Ranking nanobody variants against MraZ

Target, the bacterial transcriptional regulator MraZ: MGWAARDFRSANEKTGSFLKRFRAALKRSESVDLFLSTYENKLDAKGRVSVPAPYRSVLERNRSPLYIYKSLTLPCLEGCGPERISQIVDAIDDMDSLSKEAEVLQTMLFSAQEMKIDSDGRMLLPAEFVEFAELDGVALFAGIGRSFQIWRPDRHQQRELESREQASERGVPRLTLGRRGGQGDR

Starting nanobody, numbered sequentially rather than by an antibody scheme: QWQLVESGGGLVQAGGSLRLSCTASGFSVYMYSFAWYRQTAGNEREWVAFILNDGLLIYAKSVKGRFTISRDNAKNTVYLQMNSLKPEDTAVYYCATSDSFFALLSQEAYWGQGTPVTVSS

Here is the predicted structure of the unmutated complex.
Amino acid sequence: MGWAARDFRSANEKTGSFLKRFRAALKRSESVDLFLSTYENKLDAKGRVSVPAPYRSVLERNRSPLYIYKSLTLPCLEGCGPERISQIVDAIDDMDSLSKEAEVLQTMLFSAQEMKIDSDGRMLLPAEFVEFAELDGVALFAGIGRSFQIWRPDRHQQRELESREQASERGVPRLTLGRRGGQGDR
Amino acid sequence: QWQLVESGGGLVQAGGSLRLSCTASGFSVYMYSFAWYRQTAGNEREWVAFILNDGLLIYAKSVKGRFTISRDNAKNTVYLQMNSLKPEDTAVYYCATSDSFFALLSQEAYWGQGTPVTVSS
């Protein structure tokens, strides 16, 4: 008997695209099951940061704890509920359990931390996570569906610009100086 | 406008080889993680292989050693080289992509339309 997870995976909704589903959710009032849009919130010196109110609404409707972990391939953190964690565990079971790839994924997954969101809507990011994503004073939250990412804002901007410039690189010169000049060199 | 177009499917004898292609337009393949999934009639899609945006390769137990996922950034294309094919590999093969590997692993992704592969005995 396939449980709801099998039903979720077999529908044409899974075929046909994240972007199509994303646009449909935005056109209606927001889907309560999705983390959408980008927010920047201040991060204090202790690592405390507000979780965006729309993201908190998703977690509350699902009665879902929040888990944060380091991204496998990007210099950002990721946040999700327990259903995503369970799906990851299931997928790892399909891997060769002795492979380096499975060991790396298991290690990263087991380093995930459940975050307590206080009455003011803030969570305390462990110092290790702040250092990993090199967060300093501001954290950018980027929704990507049933999960979200936490970025240093300029790194997120750099990734967005690189993606667009790669698509148009062949015919258009680009300005590669993204930093304001240091003082004194000029 | 993002688009993924799979090609290269077809009929092949057991023990043979086939190379699937997934060509992207509207974005650069090196910026995102990619997966090949496959689906047989009446069953859920199952992942086959991943190539992450940092180059890490991940294979399902059933295909490790026989299949190779790769990417050609100049052609903006992700490939699945399938060797030593078995009748059990008969399926519709789908290309998928996401900004998050874990979203991709849980099938929350941008999907192609699929390319059928039939492996005859």

All structures and binding outcomes here are computed predictions, not measurements.

1. Problem: Binder M31 in CDR1 contacts target R159, E162 and S163, while S106 in CDR3 hydrogen-bonds to target R84 and Q87. Is binding worse or better with M31->W and S106->Q? Solution: Far worse, by prediction, so the start remains the current lead. No reliable pose emerges; either larger side chain may crowd its site.

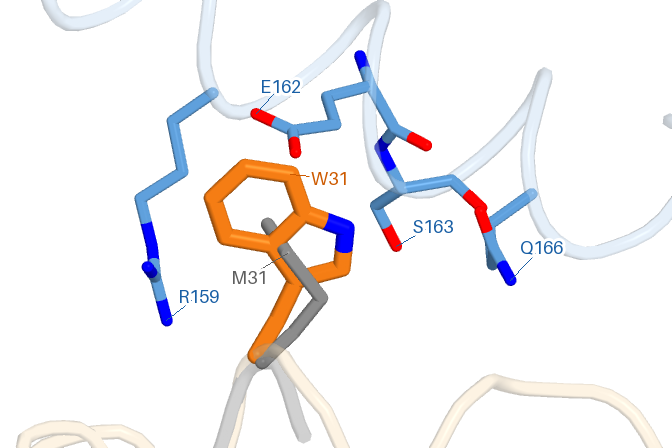
M31->W overlaid on the starting pose, with the old side chain gray, the new orange, and target R159, E162, S163 and Q166 blue. Each close-up shows one of several predicted models, with close polar atoms joined by dashes; the text counts only contacts that most of the models share.

2. Problem: Binder Y30 in CDR1 hydrogen-bonds to target E162 and rests against Q166; Y110 in CDR3 has no steady contact. Statement: Y30->H with Y110->S would impair recognition. True? Solution: Not true; predicted recognition stays about level, and the current lead stands. H30 only grazes those target residues, while binder F102 gains contact with target R84. The tyrosine's hydrogen bond seems dispensable.

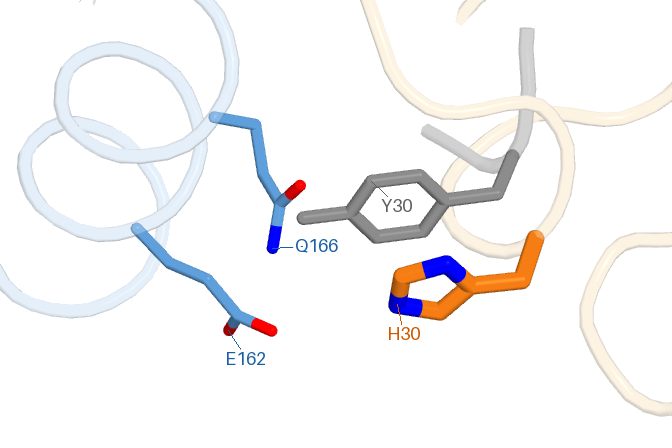
Y30->H beside target E162 and Q166.

3. Problem: In CDR3, D99 forms a salt bridge with target R159, and F102 lies against target Y69, I88 and L105. How do D99->E and F102->Y look for binding? Solution: Promising: predicted binding improves, and this becomes the current lead. In a shifted pose, E99 touches target I144 and makes a backbone hydrogen bond to Q149, while Y102 meets target Y69, L72 and I88. Target E101 gains binder L56 but loses its bridge to binder K64. CDR3 may sit better, though neither swap can be credited alone.

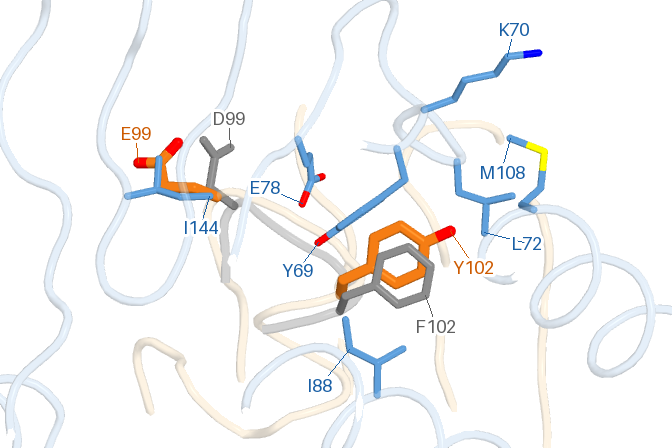
F102->Y and D99->E among target Y69, L72, I88 and I144.

4. Problem: Binder Y102 touches target Y69, L72 and I88, and binder S106 touches target R84 and Q87. You are considering ordering Y102->V with S106->I. Does it bind better or worse than the current lead? Solution: Worse; predicted binding drops, and neither swap stays. V102 contacts target Y69, R84, I88 and M108, and I106 keeps serine's neighbors. The pose shifts, restoring binder K64's bridge but removing hydrogen bonds to target Q149 and R146, which may explain the drop.

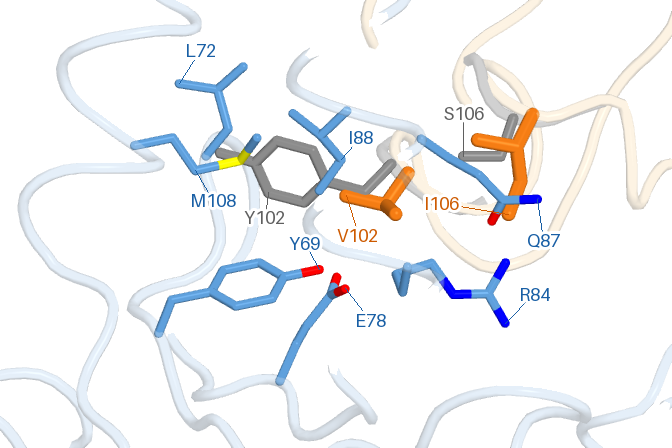
Y102->V and S106->I near target Y69, R84, Q87 and I88.

5. Problem: In CDR3, E99 contacts target I144 and Q149, while E108 forms a salt bridge with target R84, touches G145 and hydrogen-bonds to the R146 backbone. Is binding worse or better with E99->H and E108->Y? Solution: Predicted binding is far worse, and both are dropped. No dependable pose forms, perhaps because tyrosine cannot replace the charge facing target R84.

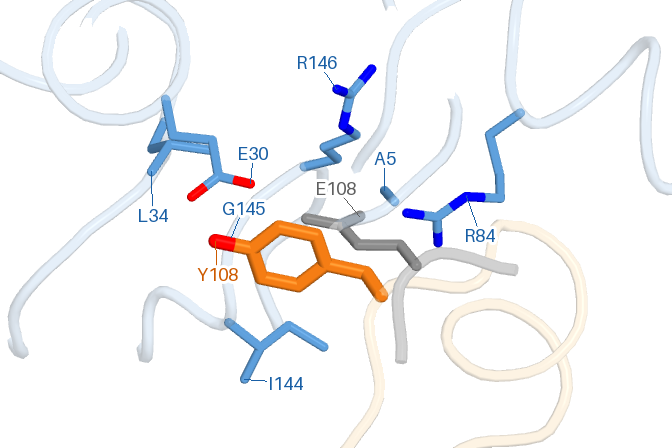
E108->Y near target R84, G145 and R146.

6. Problem: In CDR3, Y102 lies against target Y69, L72 and I88, and L105 against target A91. Statement: Y102->I with L105->A would impair recognition. True? Solution: True, predicted recognition is severely impaired, so the current lead stays. The binder's placement is uncertain. Shrinking both side chains probably leaves this hydrophobic patch poorly covered.

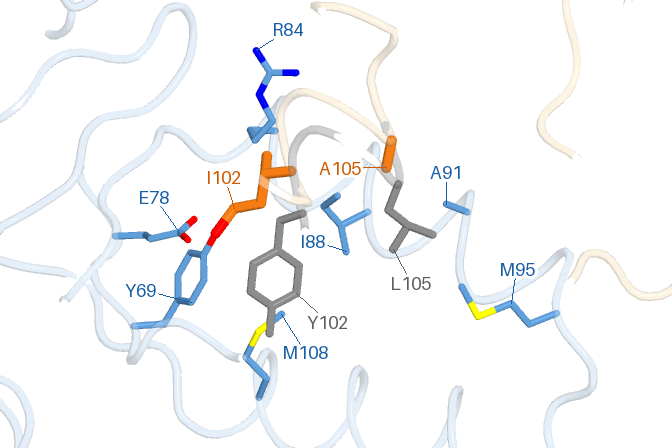
Y102->I and L105->A near target Y69, I88 and A91.

7. Problem: N53 in CDR2 hydrogen-bonds to the side chain and backbone of target T73; binder Y102 contacts target Y69, L72 and I88. How do N53->V and Y102->F look? Solution: Poor; predicted binding deteriorates sharply, and neither is kept. There is no trustworthy pose. Since the start accommodates F102, suspicion falls on valine, whose side chain cannot hydrogen-bond.

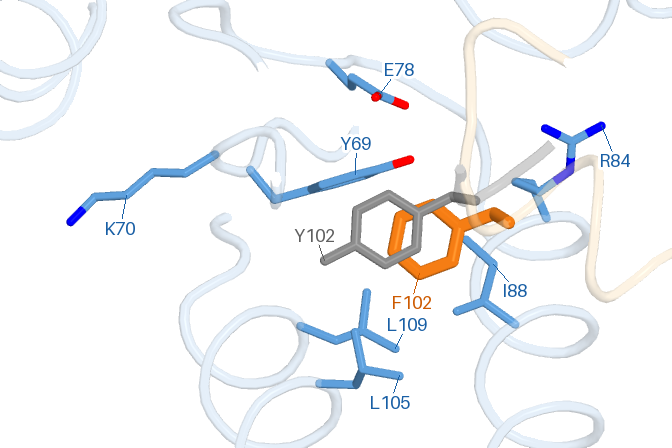
Y102->F overlaid on the earlier pose, near target Y69, K70, E78 and I88.

8. Problem: Binder L105 rests on target A91, and binder S106 on target R84 and Q87. Would an order of L105->D with S106->F bring a better or worse binder? Solution: Much worse, as modelled; the current lead holds. No convincing pose appears. Burying a carboxylate against alanine is probably costly, and phenylalanine may overfill serine's polar site.

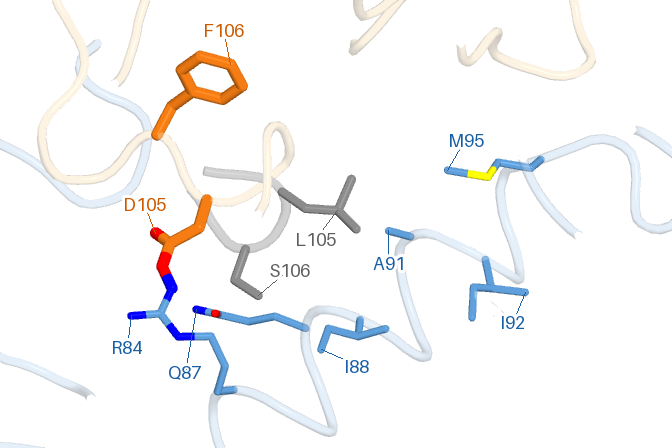
L105->D and S106->F near target R84, Q87 and A91.

9. Problem: S28 in CDR1 touches target Q166, and E99 in CDR3 contacts target I144 and Q149. Is binding worse or better with S28->P and E99->R? Solution: Better, by prediction, and both join the current lead. The pose shifts, with P28 against target S163, Q166 and R170. R99 keeps glutamate's contacts and adds a salt bridge to target E160. Broader helix contact, the new charge pair or both may be responsible.

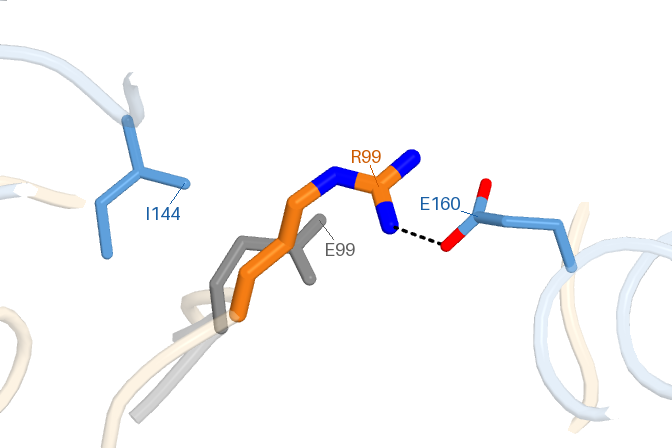
E99->R beside target I144 and E160.

10. Problem: G26 in CDR1 just brushes target A167, and S100 in CDR3 hydrogen-bonds to target E78. Statement: G26->I with S100->Y would impair recognition. True? Solution: True, predicted recognition suffers greatly, and both are discarded. The pose is unresolved. Tyrosine may not fit where serine does, and losing glycine could strain CDR1.

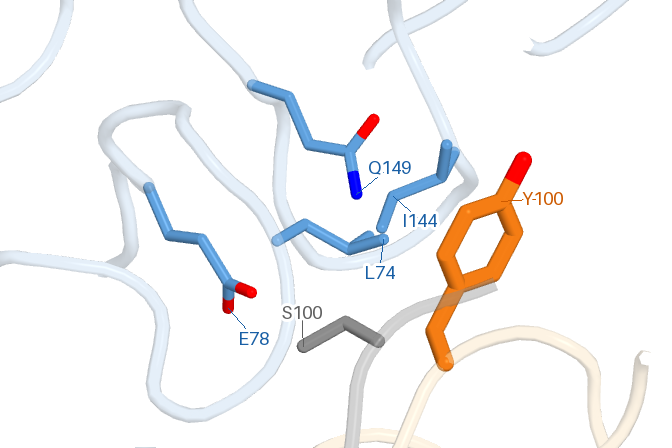
S100->Y near target L74, E78, I144 and Q149.

11. Problem: F34 in CDR1 makes no lasting target contact, while I58 in CDR2 touches target M95 and E101. How do F34->M and I58->L look? Solution: Promising: computed binding improves, and both carry forward. M34 also lacks steady contact, and L58 meets target E101 and V104. Binder P28 reaches target A167, binder Y32 reaches target S163, and binder K64 again bridges to target E101, though binder K61 leaves target D96. Either swap might subtly reseat the loops.

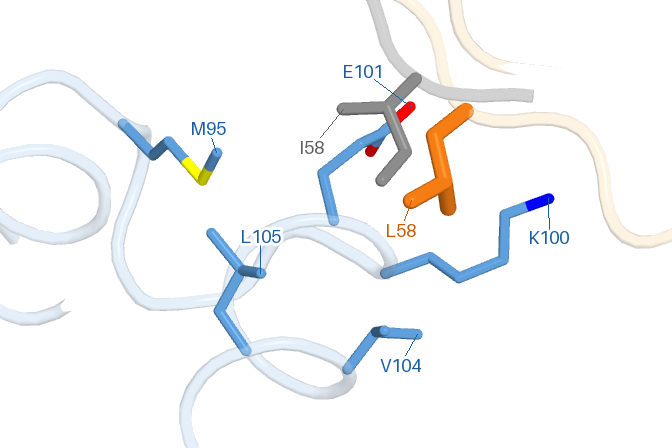
I58->L among target M95, E101 and V104.

12. Problem: In CDR3, S100 hydrogen-bonds to target E78, and F101 nestles against target L72 and L105. Before ordering S100->P with F101->M, should you expect better or worse binding? Solution: Worse; predicted binding drops steeply, leaving the current lead unchanged. No pose is credible. Proline removes the hydroxyl and may distort the loop, while methionine may cover the leucines less well than a ring.

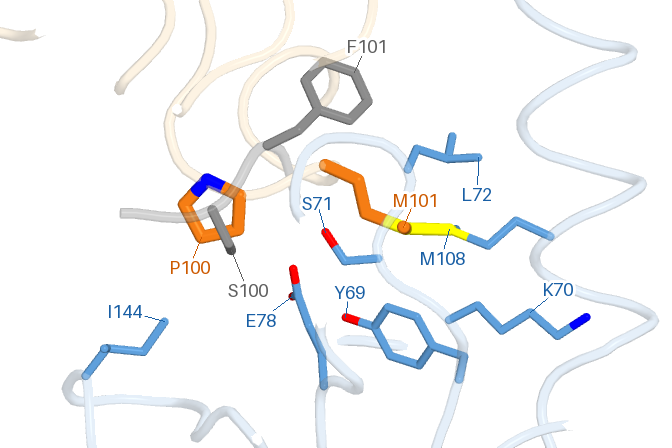
F101->M and S100->P near target Y69, L72 and E78.

13. Problem: Binder N53 and S100 hydrogen-bond to target T73 and E78, respectively. Is binding worse or better with N53->Y and S100->Y? Solution: Far worse in the prediction, so neither stays. The binder cannot be placed reliably. Both sites may need compact polar residues, although neither is tested alone.

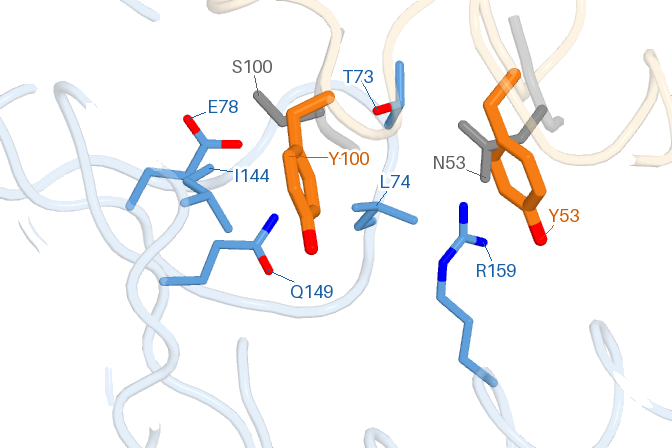
S100->Y and N53->Y near target T73, L74 and E78.

14. Problem: In CDR2, L56 skims target K100 and V104, and L58 leans on target E101 and V104. Statement: L56->T with L58->N would impair recognition. True? Solution: True, modelled recognition is badly impaired, and both are rejected. T56 touches target E101, and N58 hydrogen-bonds to target S99 and E101. The pose shifts: CDR3 gains contacts around target K70, but CDR1 loses some with target S163, A167 and R170. The new polar bonds apparently cannot repay the lost packing.

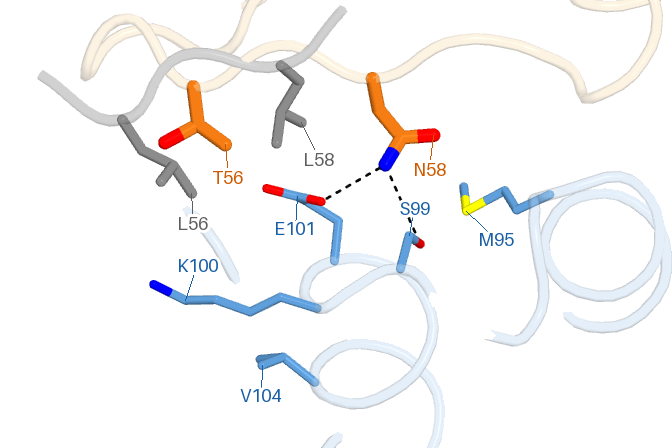
L58->N and L56->T near target S99, K100, E101 and V104.

15. Problem: Binder Y102 contacts target Y69, L72, I88 and M108; binder S106 hydrogen-bonds to target R84 and Q87. You could order Y102->V with S106->E. Does it bind better or worse than the current lead? Solution: Far worse; predicted binding falls, and neither is adopted. V102 trades target L72 for R84, and E106 forms a salt bridge with that arginine. Losing the ring and serine's hydrogen bonds may matter, but the contacts do not fully explain so large a fall.

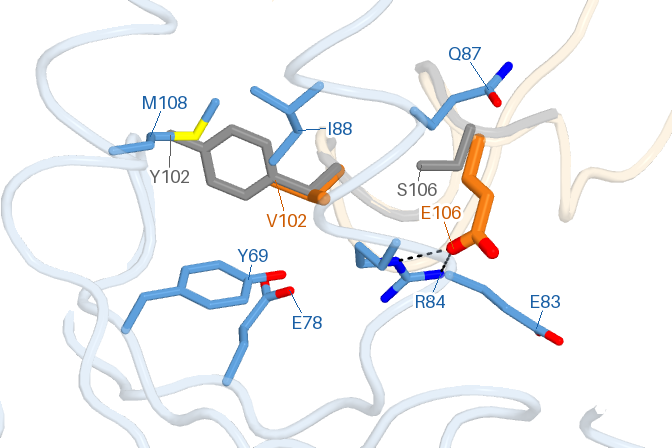
Y102->V and S106->E near target Y69, R84, Q87 and I88.

The best design comes from round 11. It carries S28->P, F34->M, I58->L, D99->R and F102->Y, and is predicted to bind far better than the start: QWQLVESGGGLVQAGGSLRLSCTASGFPVYMYSMAWYRQTAGNEREWVAFILNDGLLLYAKSVKGRFTISRDNAKNTVYLQMNSLKPEDTAVYYCATSRSFYALLSQEAYWGQGTPVTVSS

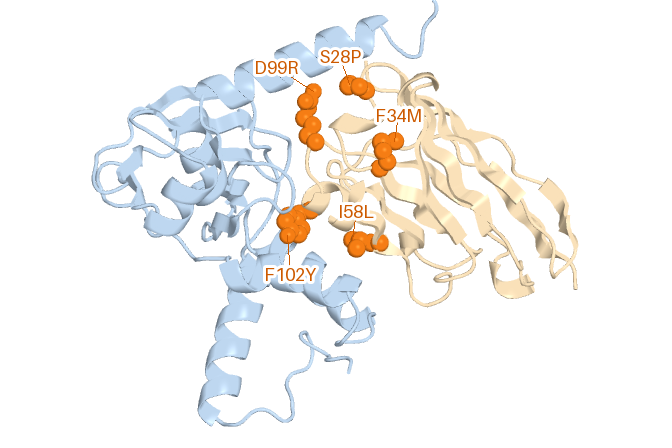
The final complex, with the target pale blue, the binder pale orange and side chains that differ from the start as orange spheres.

Against MraZ, the predictions favor a CDR3 with aromatic F101 and Y102 and aliphatic L105 covering target Y69, L72, I88 and A91. Around them, they favor complementary charges, with binder R99 facing target E160 and binder E108 facing target R84. Compact hydrogen-bonding residues suit binder positions 53, 100 and 106, opposite target T73, E78 and R84/Q87. Nonpolar binder P28 and M31 suit the target helix around S163, as binder L58 suits target V104.

Because the swaps come in pairs, each preference is an inference. The predictions argue against bulk at binder positions 31, 53, 100 and 106, losing the rings at 101 and 102, shrinking or charging 105, neutralizing 108, and making 56 and 58 polar.